Substitutions in a minibinder against a Lactobacillus acetotolerans PemK/MazF family toxin

The starting design was a 65-residue helical minibinder modelled against a PemK/MazF family toxin from a type II toxin-antitoxin system of Lactobacillus acetotolerans.

Starting design: MTEEEAIEIFKEIAKEIAKESKNPDDTIDFSRIFKDAYAKYGKKFSKKYFKIVFLQFFAYYLEFQ

Target: MVKPNDIIIATIGFIDIDMSKQRPVLILQIIGKYYYVFPITSKYKNKSQFIKKHRYCKIKDWEEIGLVKPSWIDIGHLVKINKDKALNENINPIATLSTDDITRLADFILDNNPKIKIQEQFPYKNK

The two are predicted to dock like this:
């Protein structure tokens, strides 16, 4: 069973291409059948300096919690995911944020004051 | 204070945020809302604890929106 601060693999659709991809996401909260998540990315170097500084929060303890490569939390987007449509039953977390990274995330969000837009998961086909 | 009592406080904070913070473009201004919520409700918590739990309960704002 998953809980806040767990990292799971979720299927997220993309508006600009006719496909969806599995990628890691951080669970912020669970309400009913919905997960509210921040996306996680390892593709840091190709982003603008603004995004790097103000939107991508590094998971410093990524190796200790079992992630395979350096990873960042994208605090610019909050995604609402329907458990029944986006995830297999019996999903298990791949990692859980350390206490230090939870604290760094909270500070990062409040220090950068992102104007977060809420996104629904887009139902792009996986065919 | 019990953990259950703290949870109910943060749920009430989220409801208040939803009533006060309807942005025209559906964005969330975390820093402004945190400052106001901490001023009203934060004295019984460490600031670090309040900060962490506040952000987790912010999802209830989405439900009440």
């Amino acid at each position: 069973m998953v809980k806040p601060n767990d990292i799971i693999i979720a299927t997220i659709g993309f508006i600009d291409i006719d496909m969806s991809k599995q990628r890691p996401v951080l669970i912020l909260q669970i309400i009913g059948k919905y997960y509210y998540v921040f996306p996680i990315t390892s593709k840091y170097k190709n982003k603008s300096q603004f995004i790097k500084k103000h939107r991508y929060c590094k998971i410093k303890d990524w190796e200790e919690i079992g992630l395979v490569k350096p990873s960042w939390i994208d605090i610019g987007h909050l995604v609402k995911i329907n458990k029944d449509k986006a995830l297999n039953e019996n999903i298990n977390p791949i990692a859980t944020l350390s206490t230090d990274d939870i604290t760094r995330l909270a500070d990062f969000i409040l220090d950068n004051n992102p104007k977060i837009k809420i996104q629904e998961q887009f139902p792009y086909k996986n065919k | 204070m019990t953990e259950e009592e703290a949870i109910e406080i943060f749920k009430e904070i989220a409801k208040e945020i939803a009533k006060e913070s309807k942005n025209p473009d559906d964005t969330i201004d975390f820093s402004r809302i945190f400052k106001d919520a901490y001023a009203k409700y934060g004295k019984k918590f460490s600031k670090k604890y309040f900060k962490i739990v506040f952000l987790q309960f912010f999802a209830y704002y989405l439900e009440f929106q």

The binder's third helix lay along the target helix bearing I102, A106, I109 and L110, and continued across target strand residues Q29, I31 and Y36. Its second helix and the preceding loop met the target from I109 to K117. All structures and binding effects described here were computed, not measured. Below, target residues are labelled as such, and all others belong to the binder. Each variant was built on the current lead, initially the starting design.

1. D26K/K51Q/E63F lowered predicted affinity relative to the starting design. K51, in the third helix, had formed a salt bridge with target D107, which glutamine reduced to a hydrogen bond. Losing the charge pair may have outweighed a new backbone bond from K26 to target I118 and contact between F63 and target Y36.

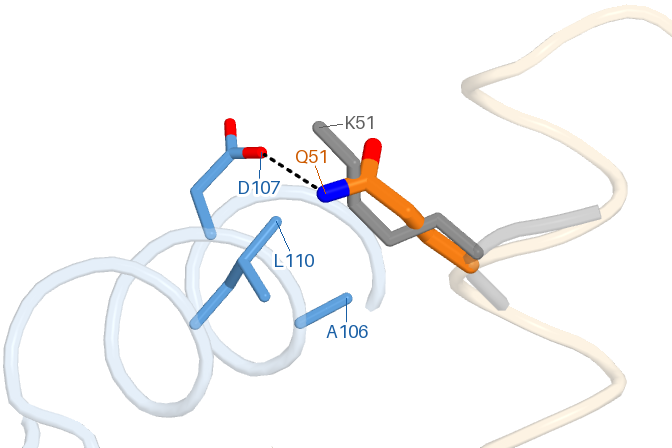
K51Q, with the old side chain in gray, the new one in orange, and target A106, D107 and L110 in blue. Each close-up shows one of several predicted models, with close polar atoms joined by dashes; the text follows the consensus of the predictions, so the two can differ.

2. The predicted effect of F30L/L62I was weaker binding. In the second helix, F30 had rested against target I109, P114 and I116, whereas leucine reached only target I109. I62 exchanged target Y36 for target L78. The smaller side chain at position 30 plausibly covered the target loop less well, although neither substitution was tested alone.

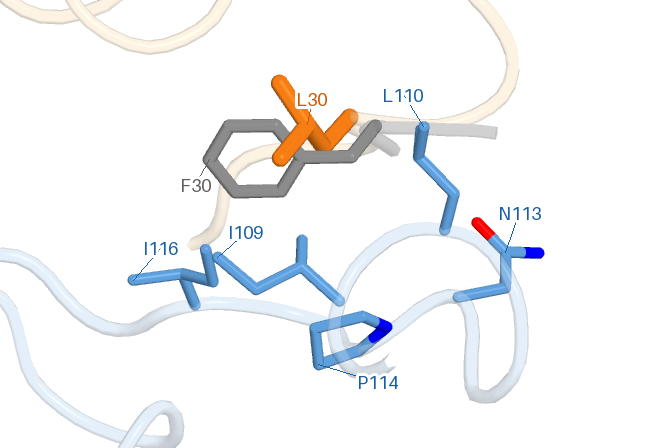
F30L beside target I109, L110, N113, P114 and I116.

3. Under K51R/E63M, predicted binding was far worse. The variant could not be placed reliably on the target, so the fate of the salt bridge to target D107 and the contact with target I31 was unknown. Arginine retains the positive charge, and no contacts were available to explain the decline.

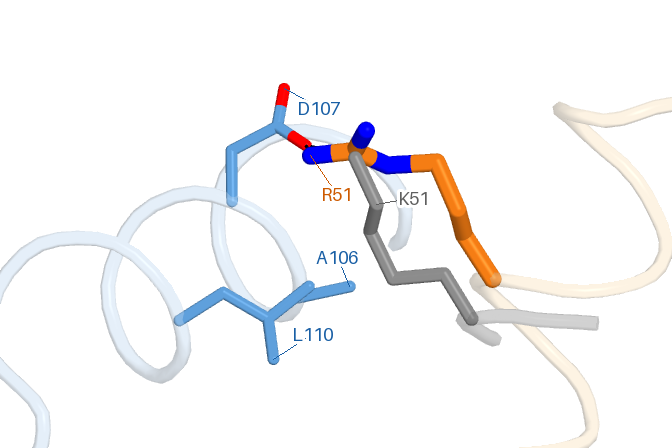
The K51R site with target A106, D107 and L110.

4. The change N23I/A59P tightened the binder's modelled hold, and the variant became the current lead. In the third helix, P59 kept alanine's contacts with target Q29 and Y36 and added target L28, while I23 in the loop only grazed target I118. Proline often strains a helix, but its compact ring may have suited this strand surface. D26 also gained a backbone bond to target I118.

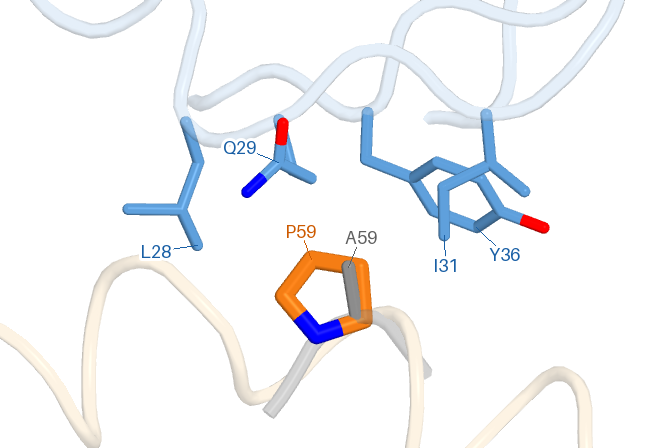
A59P against target L28, Q29, I31 and Y36.

5. The R32Y/E63V variant's predicted grip was about the same as before, and the current lead was kept. Neither side chain at position 32 made lasting contact with the target. Valine still touched target I31 but gave up glutamate's hydrogen bond to target Y36 and salt bridge with target K80, suggesting that these polar contacts contributed little overall.

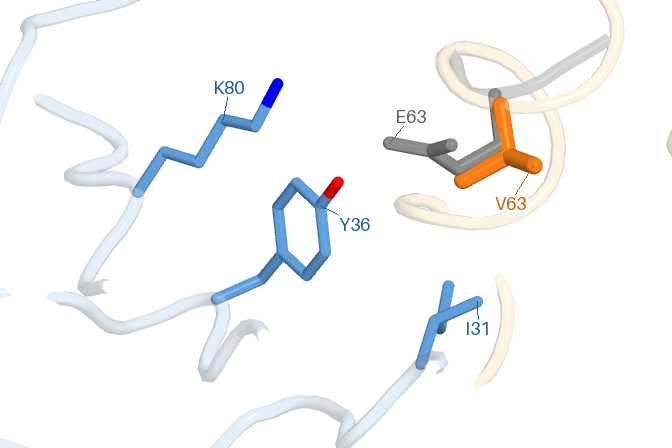
E63V near target I31, Y36 and K80.

6. Carrying F30L/Q56L, the binder was predicted to be weaker than the current lead. L30 touched target I116 in place of target I109 and L110. L56 kept the backbone hydrogen bond to target Q29 but lost contact with target P4. Removal of the aromatic ring at position 30 was again a possible cause.

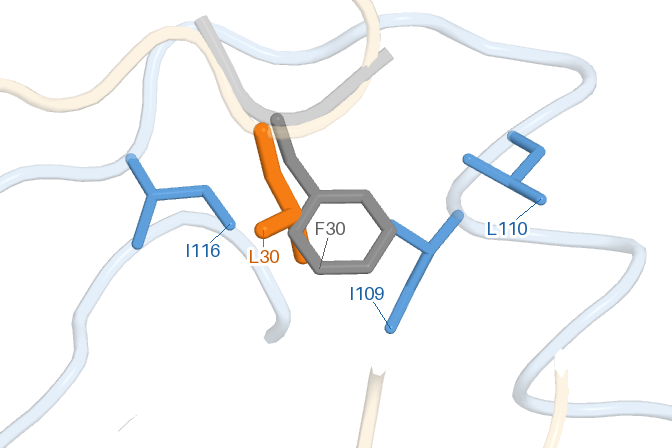
F30L with target I109, L110 and I116.

7. D26G/Q56P brought a decline in predicted affinity. The contacts did not explain it, since position 26 still bonded to target I118 and position 56 still met target P4 and Q29. Glycine may have loosened the loop, or a second proline may have strained the third helix.

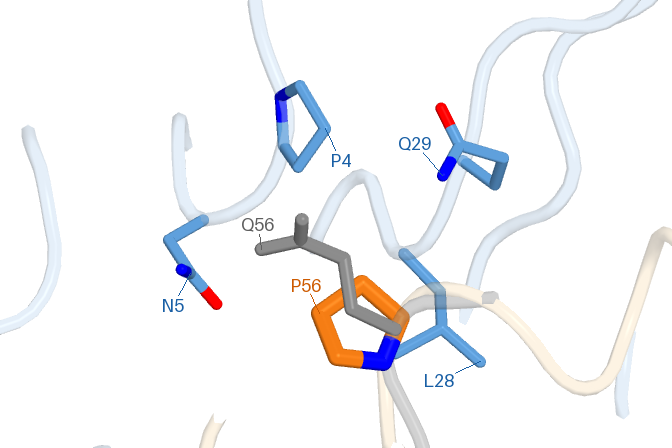
Q56P beside target P4, N5, L28 and Q29.

8. The expected effect of L55S/Q56E/E63N was much weaker binding, and no reliable bound arrangement emerged. In the current lead, L55 had occupied a hydrophobic patch formed by target L28, L105, A106 and I109. A small, polar serine would probably fill it poorly, though the altered charges at positions 56 and 63 could have contributed.

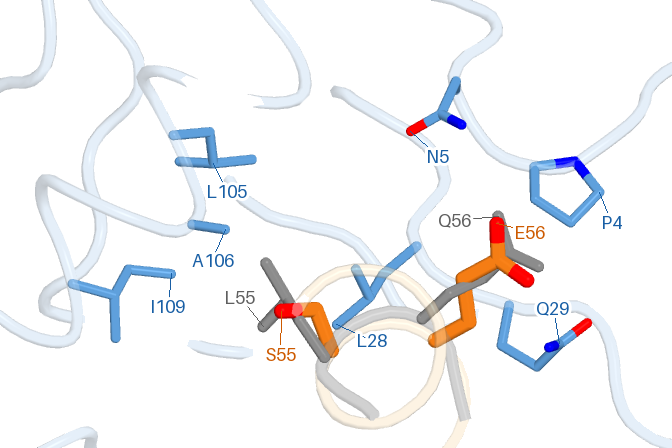
L55S and Q56E laid onto the earlier design's pose, with target P4, L28, Q29, L105, A106 and I109.

9. Under S31K/L55I, computed binding was better, and both substitutions were carried forward. S31 had contacted only target N113, whereas the longer lysine also lay against target L110 and D111. I55 kept target A106 and I109, trading target L28 and L105 for target L110. Either substitution may have improved the fit around the end of the target helix.

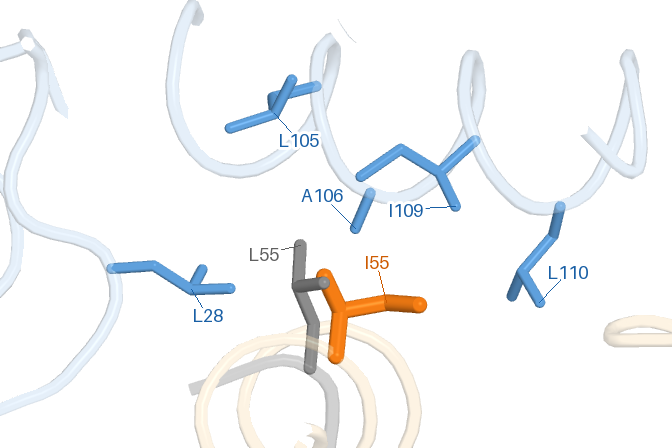
L55I among target L28, L105, A106, I109 and L110.

10. The change S21N/Q56L loosened the predicted hold. Position 21, in the first helix, had no stable target contact before or after. L56 kept glutamine's contacts and added target N5 and L28. The interface therefore offered no clear explanation, and extra contact did not guarantee a gain.

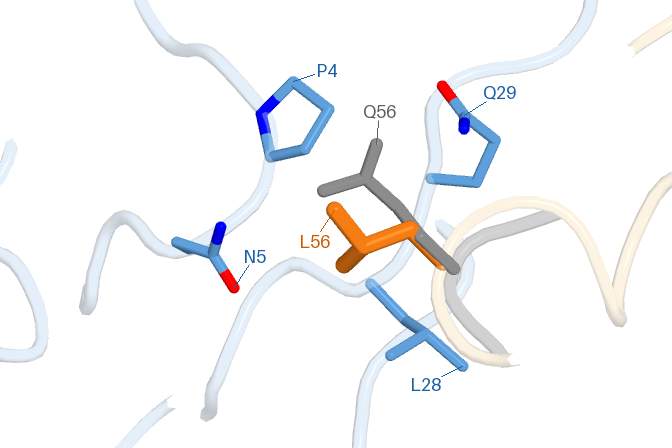
Q56L against target P4, N5, L28 and Q29.

11. The K31H/F57Y variant's modelled grip was looser than before. Histidine formed a hydrogen bond to the backbone of target L110 but lost lysine's packing along target L110, D111 and N113. Position 57 only brushed target Q29 with either ring, so the loss of lysine's long, flexible chain seemed the likelier cause.

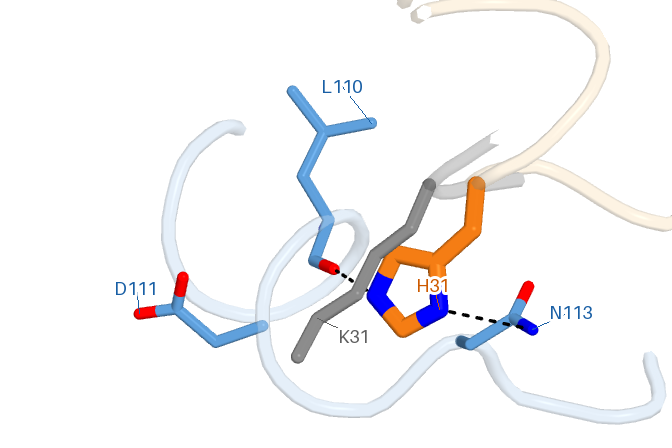
K31H beside target L110, D111 and N113.

12. Carrying K48S/F57L/P59L, the binder was predicted to be far weaker than the current lead. S48 nearly lost lysine's contact with target T103, and position 57 stayed peripheral. L59 retained proline's partners and added target L78. These contacts hardly explained so large a decline, although proline's compactness or its effect on helix shape may have mattered.

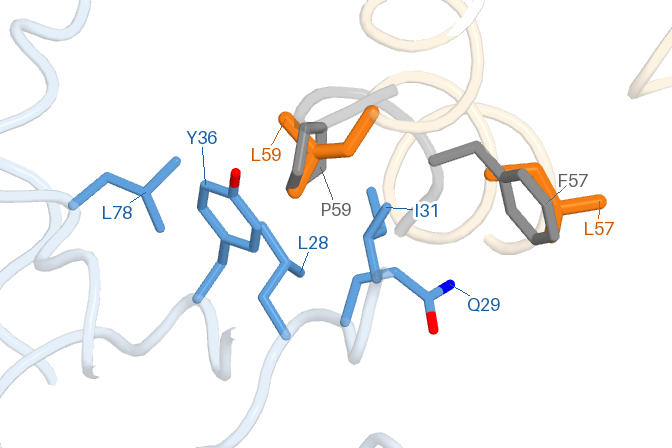
P59L and F57L with target L28, Q29, I31, Y36 and L78.

13. D25Q/K51V/F57W reduced predicted affinity. Positions 25 and 57 remained marginal to the interface. V51 lay against target A106, I109 and L110 but could not pair with target D107. As with glutamine in variant 1, other contacts apparently failed to replace what lysine supplied.

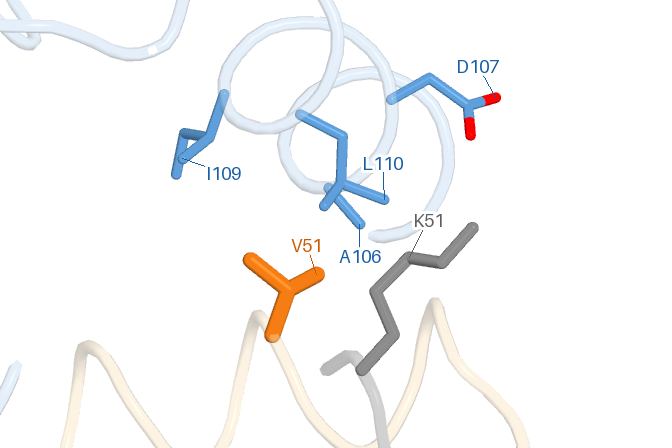
K51V near target A106, D107, I109 and L110.

14. The predicted effect of I33A/Q56L/F58I was stronger binding, making this variant the current lead. F58 had touched target L78, whereas I58 met hydrophobic target I109 and I116. L56 added target L28, and position 33 stayed off the interface. Because Q56L had appeared in two variants predicted to be weaker, the gain may have depended on its companions, but none was isolated.

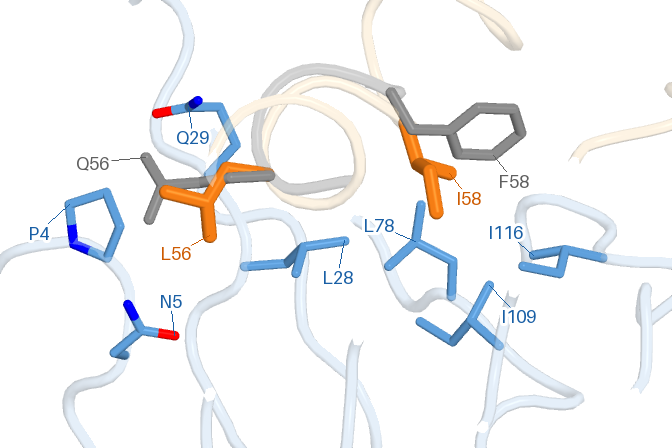
Q56L and F58I with target P4, L28, Q29, L78, I109 and I116.

15. Under I23R/Y60I, predicted binding improved, and both substitutions were retained. Unlike isoleucine, R23 reached target K115, resting against it despite their like charges. I60 kept target I31 and released target Q29. D25 and T27 gained contacts with target K117, and F30 with target P114, so better seating along the target loop may have outweighed any repulsion.

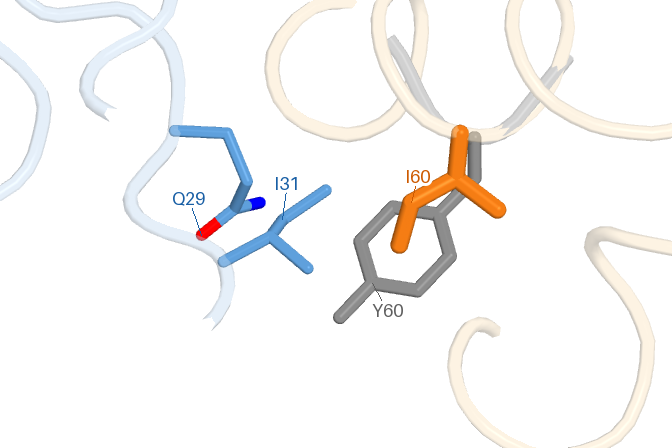
Y60I beside target Q29 and I31.

16. The change R23N/F30Y/P59M made the modelled hold much looser. The binder shifted on the target, and M59 met target F38 instead of target L28, Q29, Y36 and L78. Y30 lost target P114, while N23 scarcely reached target K115. A long side chain at position 59 may have disturbed the fit, though the other substitutions could also have done so.

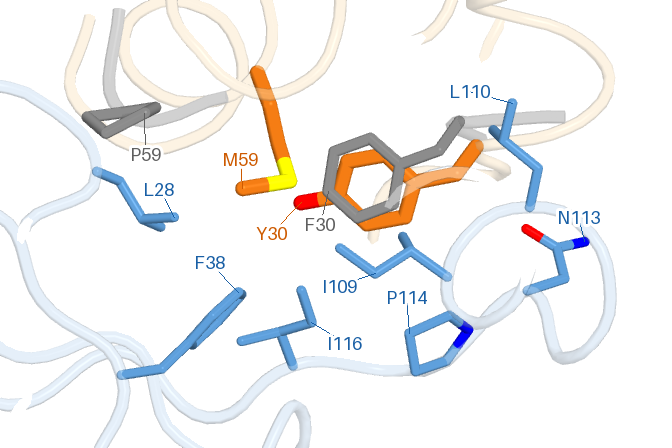
F30Y and P59M with target L28, F38, N113, P114 and I116.

17. The I17Y/F30L variant's predicted grip was far looser than the current lead's. L30 kept its backbone bond to target N113 but lost the ring's contacts with target P114 and I116. This agreed with the earlier F30L variants in suggesting a preference for phenylalanine. Position 17 had no persistent target contact, but a bulky tyrosine there might have disturbed the binder's own fold.

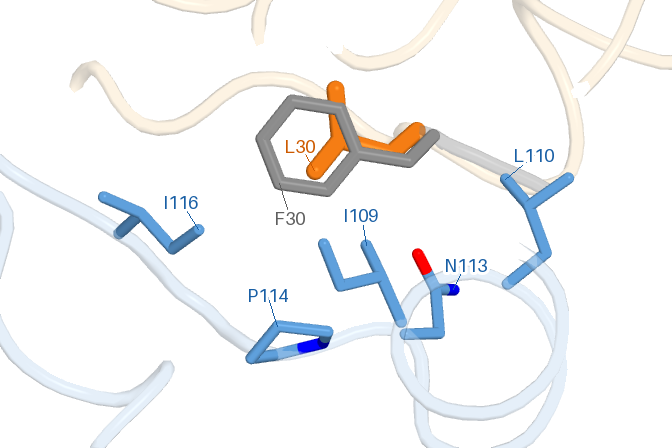
F30L among target I109, L110, N113, P114 and I116.

18. Carrying V53N/L62V, the binder was expected to be weaker than the current lead. V62 kept target I118 and gained target L78 and K117, but lost target I116. As in variant 2, a beta-branched side chain may have fitted less well than leucine. Position 53 stayed away from the target, although asparagine could have destabilized the third helix.

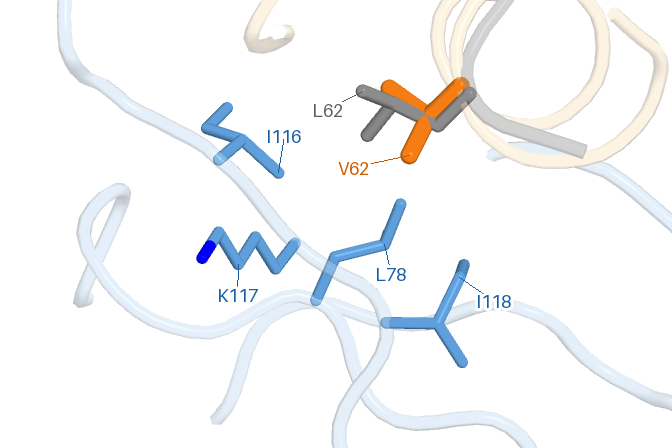
L62V near target L78, I116, K117 and I118.

19. D26S/I55H produced a large decline in predicted affinity. S26 lost only a glancing contact with target K117. H55 kept target A106 and I109 and added target L105, while neighboring F54 lost target L110. As with serine, a polar side chain at position 55 probably suited this hydrophobic patch poorly.

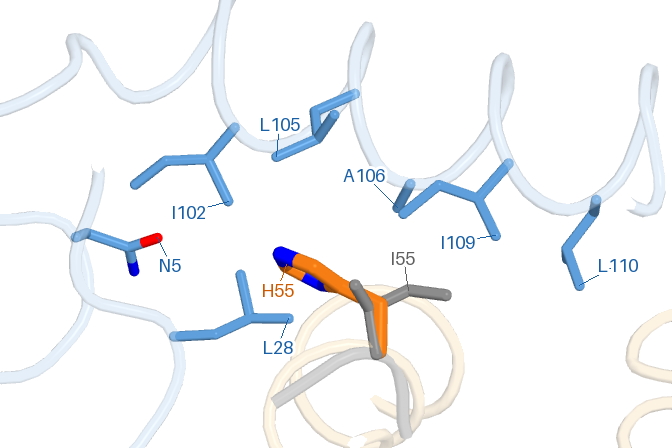
I55H among target L28, I102, L105, A106, I109 and L110.

The best design was variant 15, predicted to bind far better than the starting design and modelled with a confident interface. Relative to the start, it carried N23R/S31K/I33A/L55I/Q56L/F58I/A59P/Y60I.

Final design: MTEEEAIEIFKEIAKEIAKESKRPDDTIDFKRAFKDAYAKYGKKFSKKYFKIVFILFIPIYLEFQ

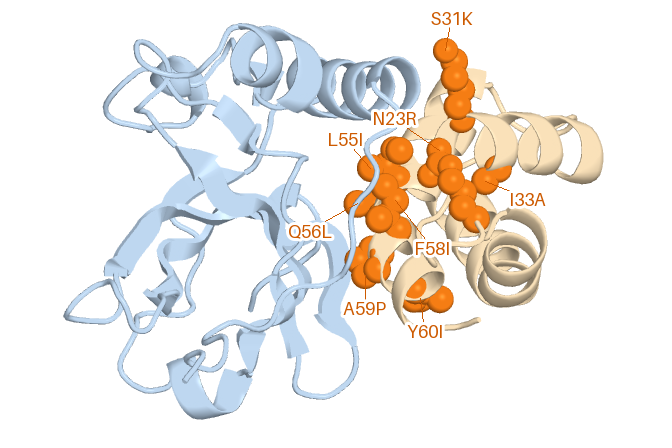
The final complex, with the target in pale blue, the binder in pale orange and side chains that differ from the start as orange spheres.

The predictions favored a hydrophobic face on the third helix, with I55 and I58 against target I109, L56 and compact P59 against target L28, I60 on target I31, and L62 reaching target I116 and I118. Around this face they favored lysine at position 51 paired with target D107, phenylalanine at position 30 against target P114 and I116, and lysine at position 31 beside target N113. The binder's loop added contacts with target K115 and K117, while the polar contacts of E63 appeared dispensable.

The predictions disfavored polar residues at position 55, leucine or methionine at 59, beta-branched residues at 62, and every tested replacement of F30 or K51. Because substitutions always came in groups, these preferences remained inferences, best supported where several variants agreed.